# An antibody against an archaeal gingipain domain-containing protein

Target, possibly one domain of the protein: MYTKEEAKKVIEFALSMGGKTATVIIDDSLWPFKTEMTLTKCDPWWDSGGNLRTNPRYNIDWDTRDTTTGTILAMGSFDFNDLEDGAEKLARQINESKAYLFMGGVAVSSPCSTER

Starting antibody Fv, heavy and light variable domains: VH: EVQLQQSGPELVQPGASVKISCKTSGYAFLSRFMHWVKQSHGKSLEWIGGIDRRDGLTSYKQSFKDKATLTVDKSSSTAYMELNSLTSEDSAVYYCATNGLKYWGQGTLVTVSA VL: DILLTQSPAILSVSPGERVSFSCRASQSVLHNVHWFQQRINGSPRLLIEYADYLASGIPSRFSGSGSGTDFTLTINSVESEDIADYYCQQSYLAQWTFGSGTKLEIK

Here is the predicted structure of the unmutated complex.
Amino acid sequence: MYTKEEAKKVIEFALSMGGKTATVIIDDSLWPFKTEMTLTKCDPWWDSGGNLRTNPRYNIDWDTRDTTTGTILAMGSFDFNDLEDGAEKLARQINESKAYLFMGGVAVSSPCSTER
Amino acid sequence: EVQLQQSGPELVQPGASVKISCKTSGYAFLSRFMHWVKQSHGKSLEWIGGIDRRDGLTSYKQSFKDKATLTVDKSSSTAYMELNSLTSEDSAVYYCATNGLKYWGQGTLVTVSA
Amino acid sequence: DILLTQSPAILSVSPGERVSFSCRASQSVLHNVHWFQQRINGSPRLLIEYADYLASGIPSRFSGSGSGTDFTLTINSVESEDIADYYCQQSYLAQWTFGSGTKLEIK
């Protein structure tokens, strides 16, 4: 189970890398599948009423793909402002996606393994 | 604010191809994935596929794999969908969408007439 | 493909009434259902993402609930501007699918 604490550490690591975007591997333990996220820092902007908008502060795009074929198996995107909220959303979405990936029969299609 | 501007309506003959554009504008909030959706008159929405604007990698619904080709031009912030070998079944409104399906273009009507 | 079945096809209610839209998936999609509004001649508009998260800028009279196979969109007090078609969509599998839609009419 991917915890909120694990998700928070991954987001904090992405923030520490600097730059407007950062890409971090979430899980690559089951070859050939890789789950990664891209964190984007959203610039403040002025709306038509002259108000400074600082929301959303961040966006995360994530996907799970087969690295040998390039096939995207799952993907998602969400905004957040608060790190705790972002970590909760990321952990929830990854647990639901990772569970489906293991149920989708991809590991069952391995002719050499009964364990994955 | 993210704004998606699509190219204008198309009236084409059977067997032709059409290329629809989708330009992203607004402040620099950039989502990686651009999606395309078909809506035939009186019918529900159909996801056609998506493209990762970072590296050009595509994912297609199986039924559109031989019909649609998705591309991007990063320098102009424009995504494209080409539909080939058009038939009357391809007459529909086509949408682009990004940040999942949060931001949508205005739609492009494609009419295939005999 | 994951089939999303929406019922009923048409809802007809009076202004101020509470209305609920049903979406049933052919297999569990956990919380990976999103709801859209489409007014006549308009583009789809995201209302609810991931079953119960209200999208930015959407009025609080809209809410979502459910998990697994059964999902509900609710409008607490219907307004005339809510006349539209409503669609559910799943993102659990990469080949995303939409429901057939429910039309909301106001008496």

The site on the target spans strands carrying Glu36, Asp61, Asp63, Arg65, Met75 and Asp79, a loop bearing Ile72, and a helical region containing Lys89, Arg92 and Glu96. All structures and effects on binding here are computed, not measured.

Numbering is sequential along each chain. Antibody residues are marked heavy or light; unmarked residues are the target's. Each candidate is built on and compared with the incumbent, the best design so far.

## CDR-L2 and CDR-H2

Q: What does light Tyr53Trp do to predicted affinity?

A: Nothing meaningful; the incumbent stays. In CDR-L2, tyrosine lies against Arg92 and hydrogen-bonds to it. Tryptophan gives up that bond but rests on both Lys89 and Arg92, apparently an even trade.

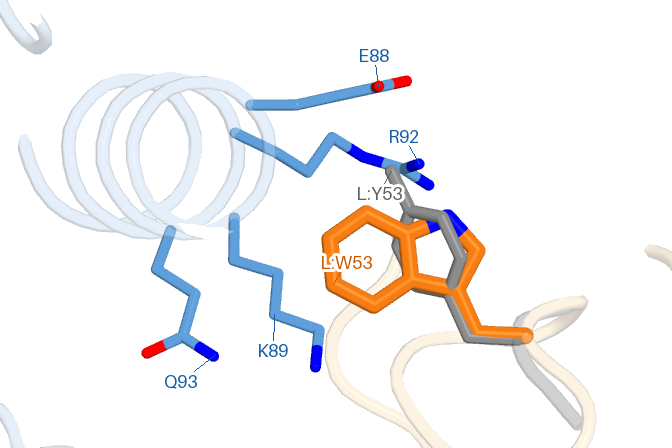
Light Tyr53Trp near Lys89 and Arg92, with the old binder laid onto the new pose: old side chain gray, new orange, target residues blue. Throughout, dashed lines are the polar contacts of just the one model drawn; the text goes by what most predictions agree on, which may be fewer bonds.

Q: Does heavy Arg54Tyr leave predicted binding better or worse?

A: Worse. This CDR-H2 arginine forms a salt bridge with Glu36 and a hydrogen bond to Thr23, despite the like-charged Arg65 nearby. Tyrosine merely leans on Thr38, probably a poor substitute for those polar contacts.

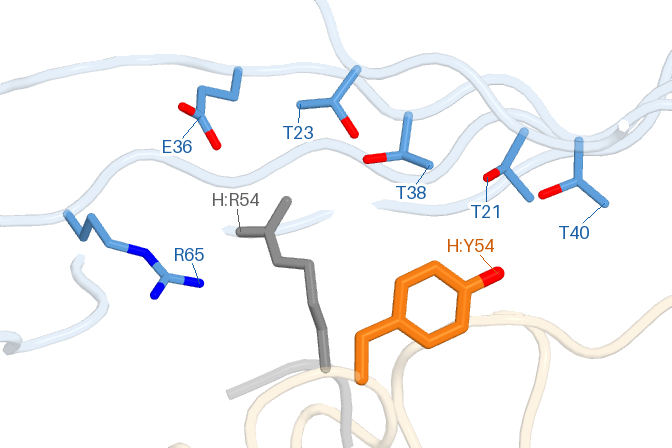
Heavy Arg54Tyr with Thr23, Glu36, Thr38 and Arg65.

## CDR-L1 and CDR-L3

Q: Keep, cut or indifferent: what is the call on light Leu30Phe?

A: Keep; predicted binding improves, making this the incumbent. The CDR-L1 leucine contacts Glu96, while phenylalanine also reaches Ala99, and light Tyr92 gains a hydrogen bond to the Tyr100 backbone. A broad ring plausibly covers this surface better.

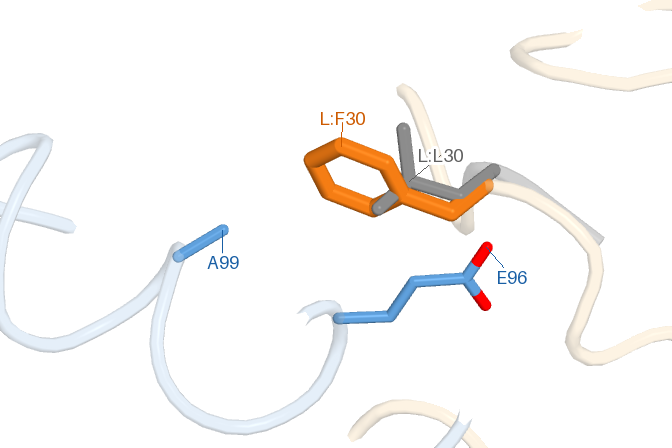
Light Leu30Phe beside Glu96 and Ala99.

Q: How does light Leu93Gly affect modelled affinity?

A: It raises it, and the mutation carries forward. Leucine in CDR-L3 rests on Tyr100, whereas glycine only grazes Leu73, Ala74, Met75 and Tyr100. Light Asn32 also loses its hydrogen bond to Glu96. The contacts do not explain the gain; less crowding or greater backbone freedom might.

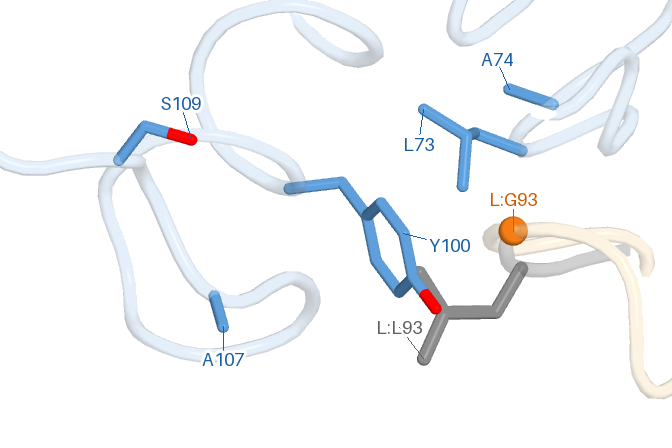
Light Leu93Gly near Leu73, Ala74 and Tyr100.

## The heavy loops over the strands

Q: Is binding expected to be better or worse with heavy Tyr27Trp + Asn99Gln?

A: Neither, so the incumbent stands. In CDR-H1, tryptophan keeps tyrosine's contact with Cys42 but exchanges Pro56 and a hydrogen bond to Asp79 for packing against Thr40 and Asn59. In CDR-H3, glutamine settles against Asn59, which asparagine only brushes. The separate effects are unknown.

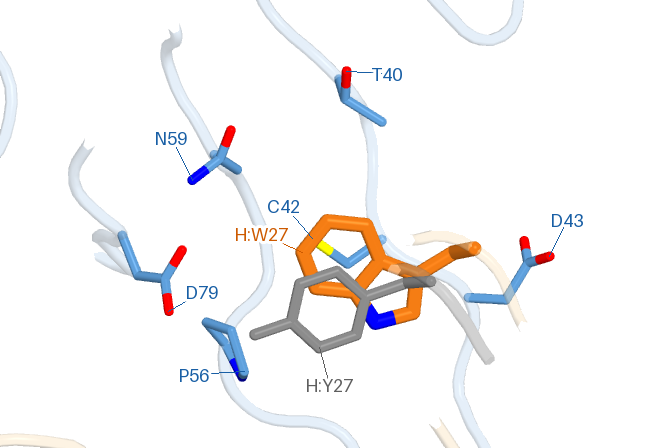
Heavy Tyr27Trp among Thr40, Cys42, Pro56, Asn59 and Asp79.

Q: What is the call on heavy Phe33Trp + Arg53Pro?

A: Keep; modelled binding improves, and both enter the incumbent. In CDR-H1, tryptophan retains phenylalanine's packing on Asp63 and Met75, adding contact with Ile72 and a hydrogen bond to Asp63. Neither residue at heavy 53, in CDR-H2, touches the target steadily. This candidate alone cannot divide the credit.

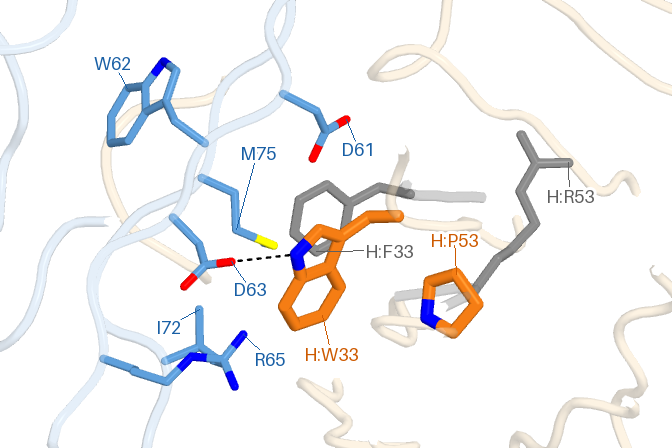
Heavy Phe33Trp + Arg53Pro with Asp63, Arg65, Ile72 and Met75.

Q: What does the reversion heavy Trp33Phe do to predicted affinity?

A: It holds steady, and tryptophan stays. Phenylalanine lacks the Asp63 hydrogen bond but now covers Asp63, Ile72 and Met75 too. That bond thus seems dispensable, suggesting that heavy Pro53 supplies much of the preceding gain, perhaps by shaping its loop.

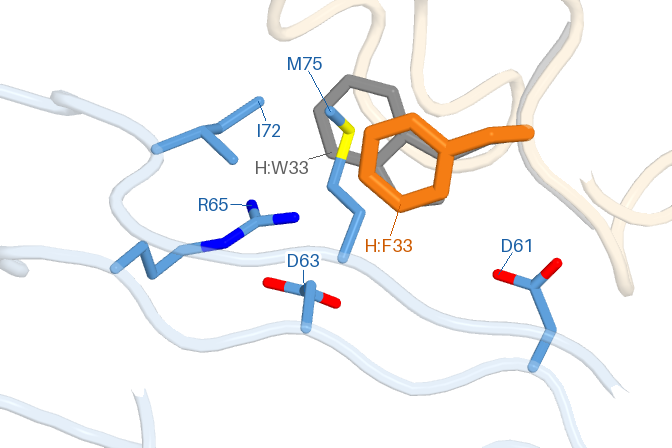
Heavy Trp33Phe against Asp63, Ile72 and Met75.

## Polar contacts and the periphery

Q: Does heavy Arg54His + light His31Gln make computed binding better or worse?

A: Worse. Histidine at heavy 54 loses arginine's links to Thr23, Glu36 and Thr38. In CDR-L1, glutamine hydrogen-bonds to Arg92 but gives up the original histidine's packing and hydrogen bonding with Glu96. The salt bridge from light Asp52 to Arg92 also disappears. Either mutation could be responsible.

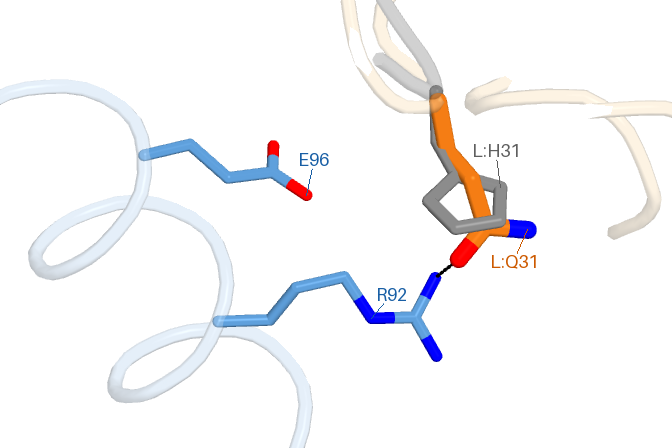
Light His31Gln beside Arg92 and Glu96.

Q: Keep, cut or indifferent on heavy Tyr103Pro?

A: Cut; predicted binding worsens. The CDR-H3 tyrosine only skims Asp79, and proline makes no lasting contact. However, heavy Asn99 switches its hydrogen bonds from Asn59 and Asp79 to Asp61 and the Gly76 backbone, suggesting that tyrosine helps position the loop.

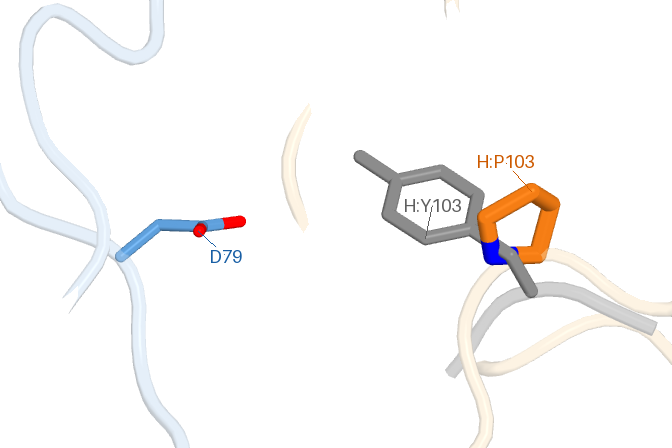
Heavy Tyr103Pro near Asp79.

Q: What happens to expected affinity with heavy Thr58Val?

A: Nothing meaningful, so threonine remains. It scarcely reaches Ile72 from CDR-H2, and the similarly sized valine has no consistent contact. There seems to be little to lose here.

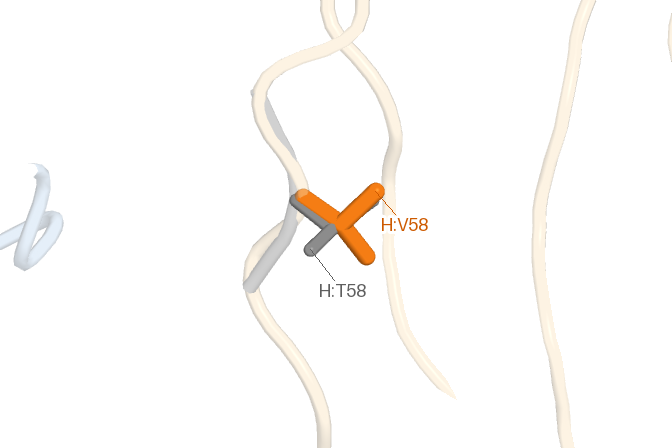
Heavy Thr58Val, with no target residue close enough to draw.

Q: Is modelled binding better or worse with light Tyr53Phe?

A: About equal; tyrosine stays. In the incumbent it rests on Lys89, and phenylalanine contacts both Lys89 and Arg92. As with tryptophan, a ring against these long side chains appears sufficient without the hydroxyl.

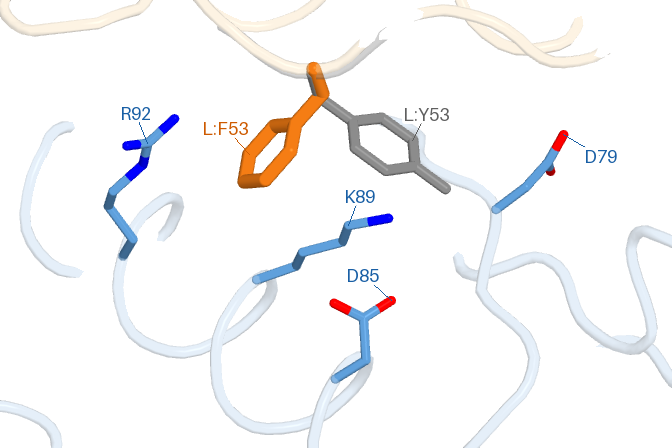
Light Tyr53Phe beside Lys89 and Arg92.

Q: What is the call on heavy Asp55Ser?

A: Indifferent; predicted binding is flat, and aspartate remains. Its salt bridge from CDR-H2 to Arg65 becomes a serine hydrogen bond. A neutral partner may suffice because heavy Asp52 still pairs with Arg65.

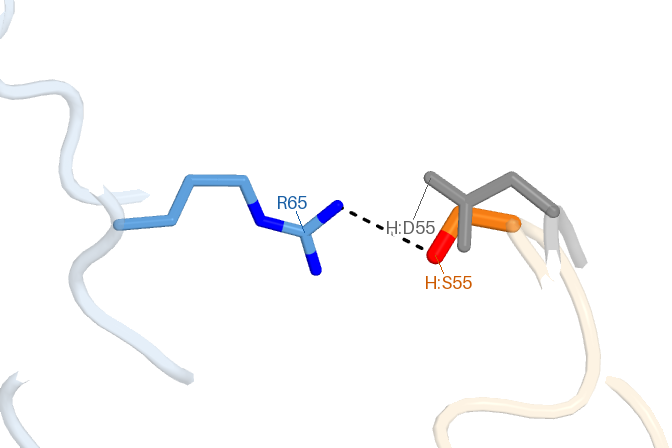
Heavy Asp55Ser facing Arg65.

## Around Glu36, Asp79 and Glu96

Q: What does heavy Arg54Val + light Phe30His do to predicted affinity?

A: It lowers it sharply, and the antibody cannot be placed reliably. Valine cannot reproduce arginine's bonds to Thr23, Glu36 and Thr38, while histidine puts a smaller, polar ring where phenylalanine meets Glu96 and Leu101. The new contacts are unknown, as is each mutation's share of the loss.

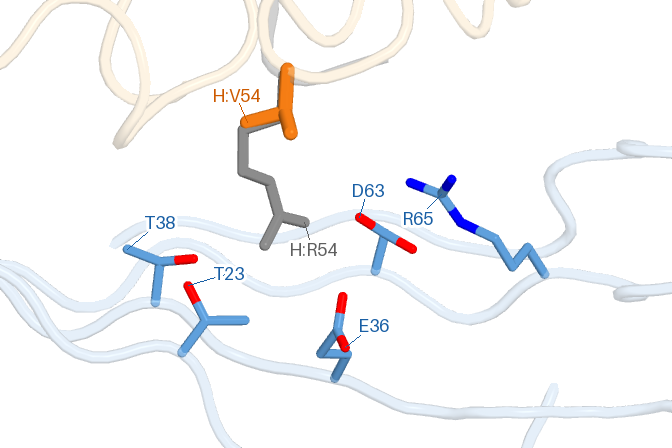
Heavy Arg54Val laid onto the earlier design's pose, near Thr23, Glu36 and Thr38.

Q: Does light Glu49Leu leave computed binding better or worse?

A: Far worse, with no trustworthy pose. This framework glutamate sits at the fringe of Ser77, Phe78 and Asp79, and such faint contacts do not explain the drop. Its charge may help organize the neighboring antibody loops.

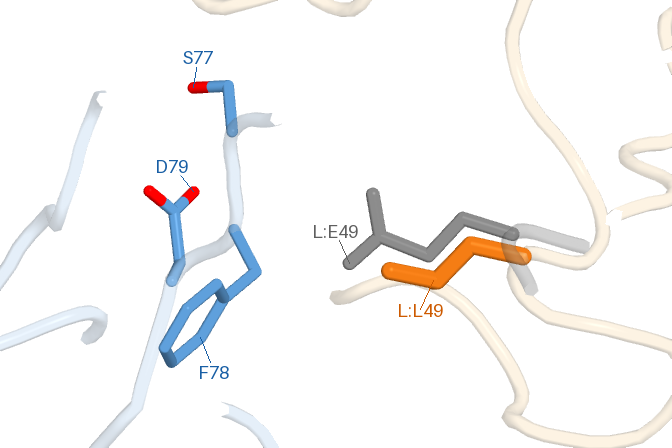
Light Glu49Leu laid onto the earlier design's pose, near Ser77, Phe78 and Asp79.

Q: Keep, cut or indifferent on light Phe30Leu + His31Arg?

A: Cut; modelled binding worsens. Leucine keeps Glu96 but loses Leu101. Arginine retains a backbone hydrogen bond to Glu96, yet loses histidine's other contacts there and brings positive charge beside Arg92. Leucine's earlier showing and charge repulsion make both mutations suspects.

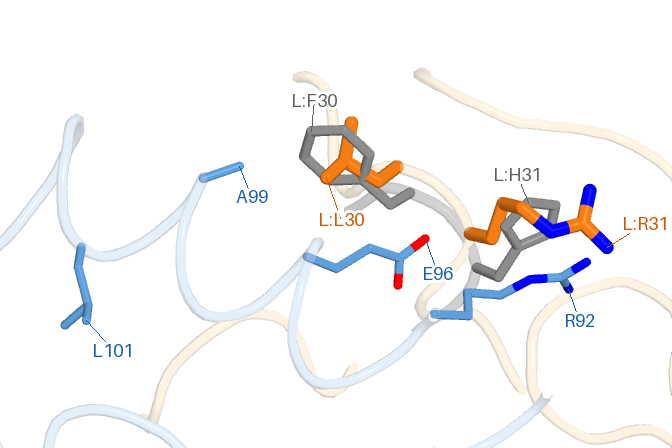
Light Phe30Leu + His31Arg with Arg92, Glu96 and Leu101.

Q: How does light Phe30Tyr change predicted affinity?

A: Hardly at all; phenylalanine stays. Tyrosine still lies against Glu96, though it misses Leu101, and heavy Arg54 loses its Thr38 hydrogen bond. A large ring over Glu96 seems to matter more than either lost contact.

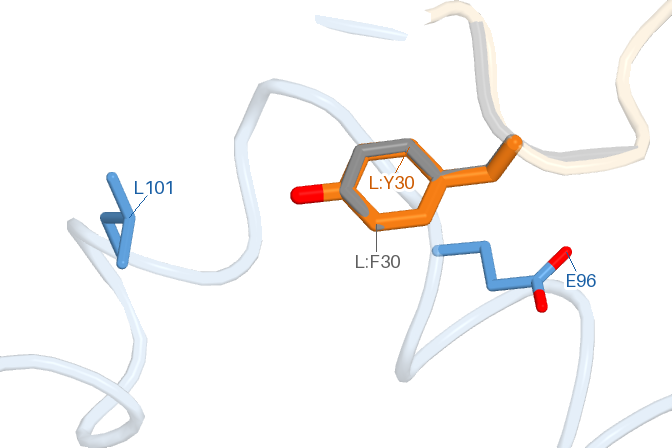
Light Phe30Tyr near Glu96 and Leu101.

Q: Is binding predicted to be better or worse with heavy Tyr103Lys + light His31Tyr?

A: Worse. Lysine loses the faint touch on Asp79, and heavy Asn99 again shifts, giving up its Asn59 hydrogen bond. Tyrosine at light 31 rests on Arg92 but abandons histidine's hold on Glu96. Either disturbance could account for the decline.

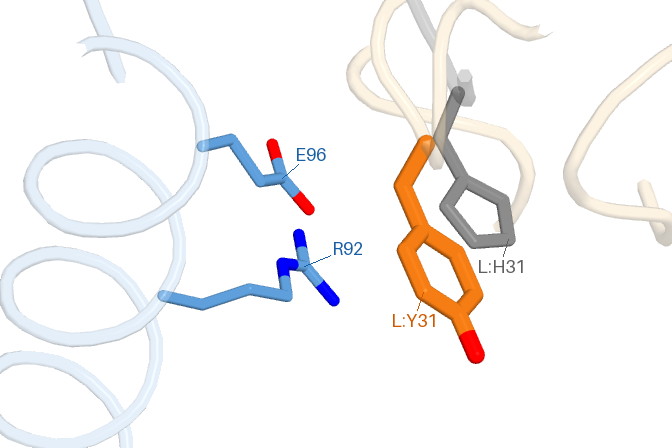
Light His31Tyr beside Arg92 and Glu96.

## The whole interface

The best design carries light Leu30Phe + Leu93Gly and heavy Phe33Trp + Arg53Pro. It is predicted to bind far better than the starting antibody, with a confidently modelled interface.

Final sequence: VH: EVQLQQSGPELVQPGASVKISCKTSGYAFLSRWMHWVKQSHGKSLEWIGGIDPRDGLTSYKQSFKDKATLTVDKSSSTAYMELNSLTSEDSAVYYCATNGLKYWGQGTLVTVSA VL: DILLTQSPAILSVSPGERVSFSCRASQSVFHNVHWFQQRINGSPRLLIEYADYLASGIPSRFSGSGSGTDFTLTINSVESEDIADYYCQQSYGAQWTFGSGTKLEIK

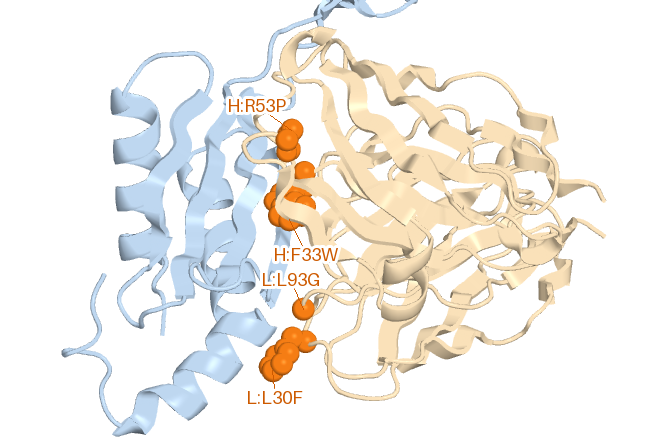
The final complex, target pale blue and antibody pale orange, with side chains that differ from the start as orange spheres.

Over the strands, the predictions favor arginine at heavy 54 to reach Glu36 and Thr23, and phenylalanine or tryptophan at heavy 33 to cover Ile72 and Met75. Heavy His35, heavy Trp47 and light Trp96 also surround Met75, while heavy Asp52 pairs with Arg65 and heavy Lys102 with Asp79, though these five go untested.

On the helical side, they favor phenylalanine or tyrosine at light 30 and histidine at light 31 against Glu96, although that histidine is only ever replaced alongside another mutation. Glycine at light 93 and probably proline at heavy 53 appear to help through loop shape. Light 53 accepts tyrosine, phenylalanine or tryptophan, heavy 55 tolerates serine, and heavy 58 tolerates valine.

The predictions argue against removing the arginine facing Glu36, and possibly against adding one beside Arg92. They also disfavor leucine at light 49 and proline at heavy 103, where the original residues seem to matter despite making little contact with the target.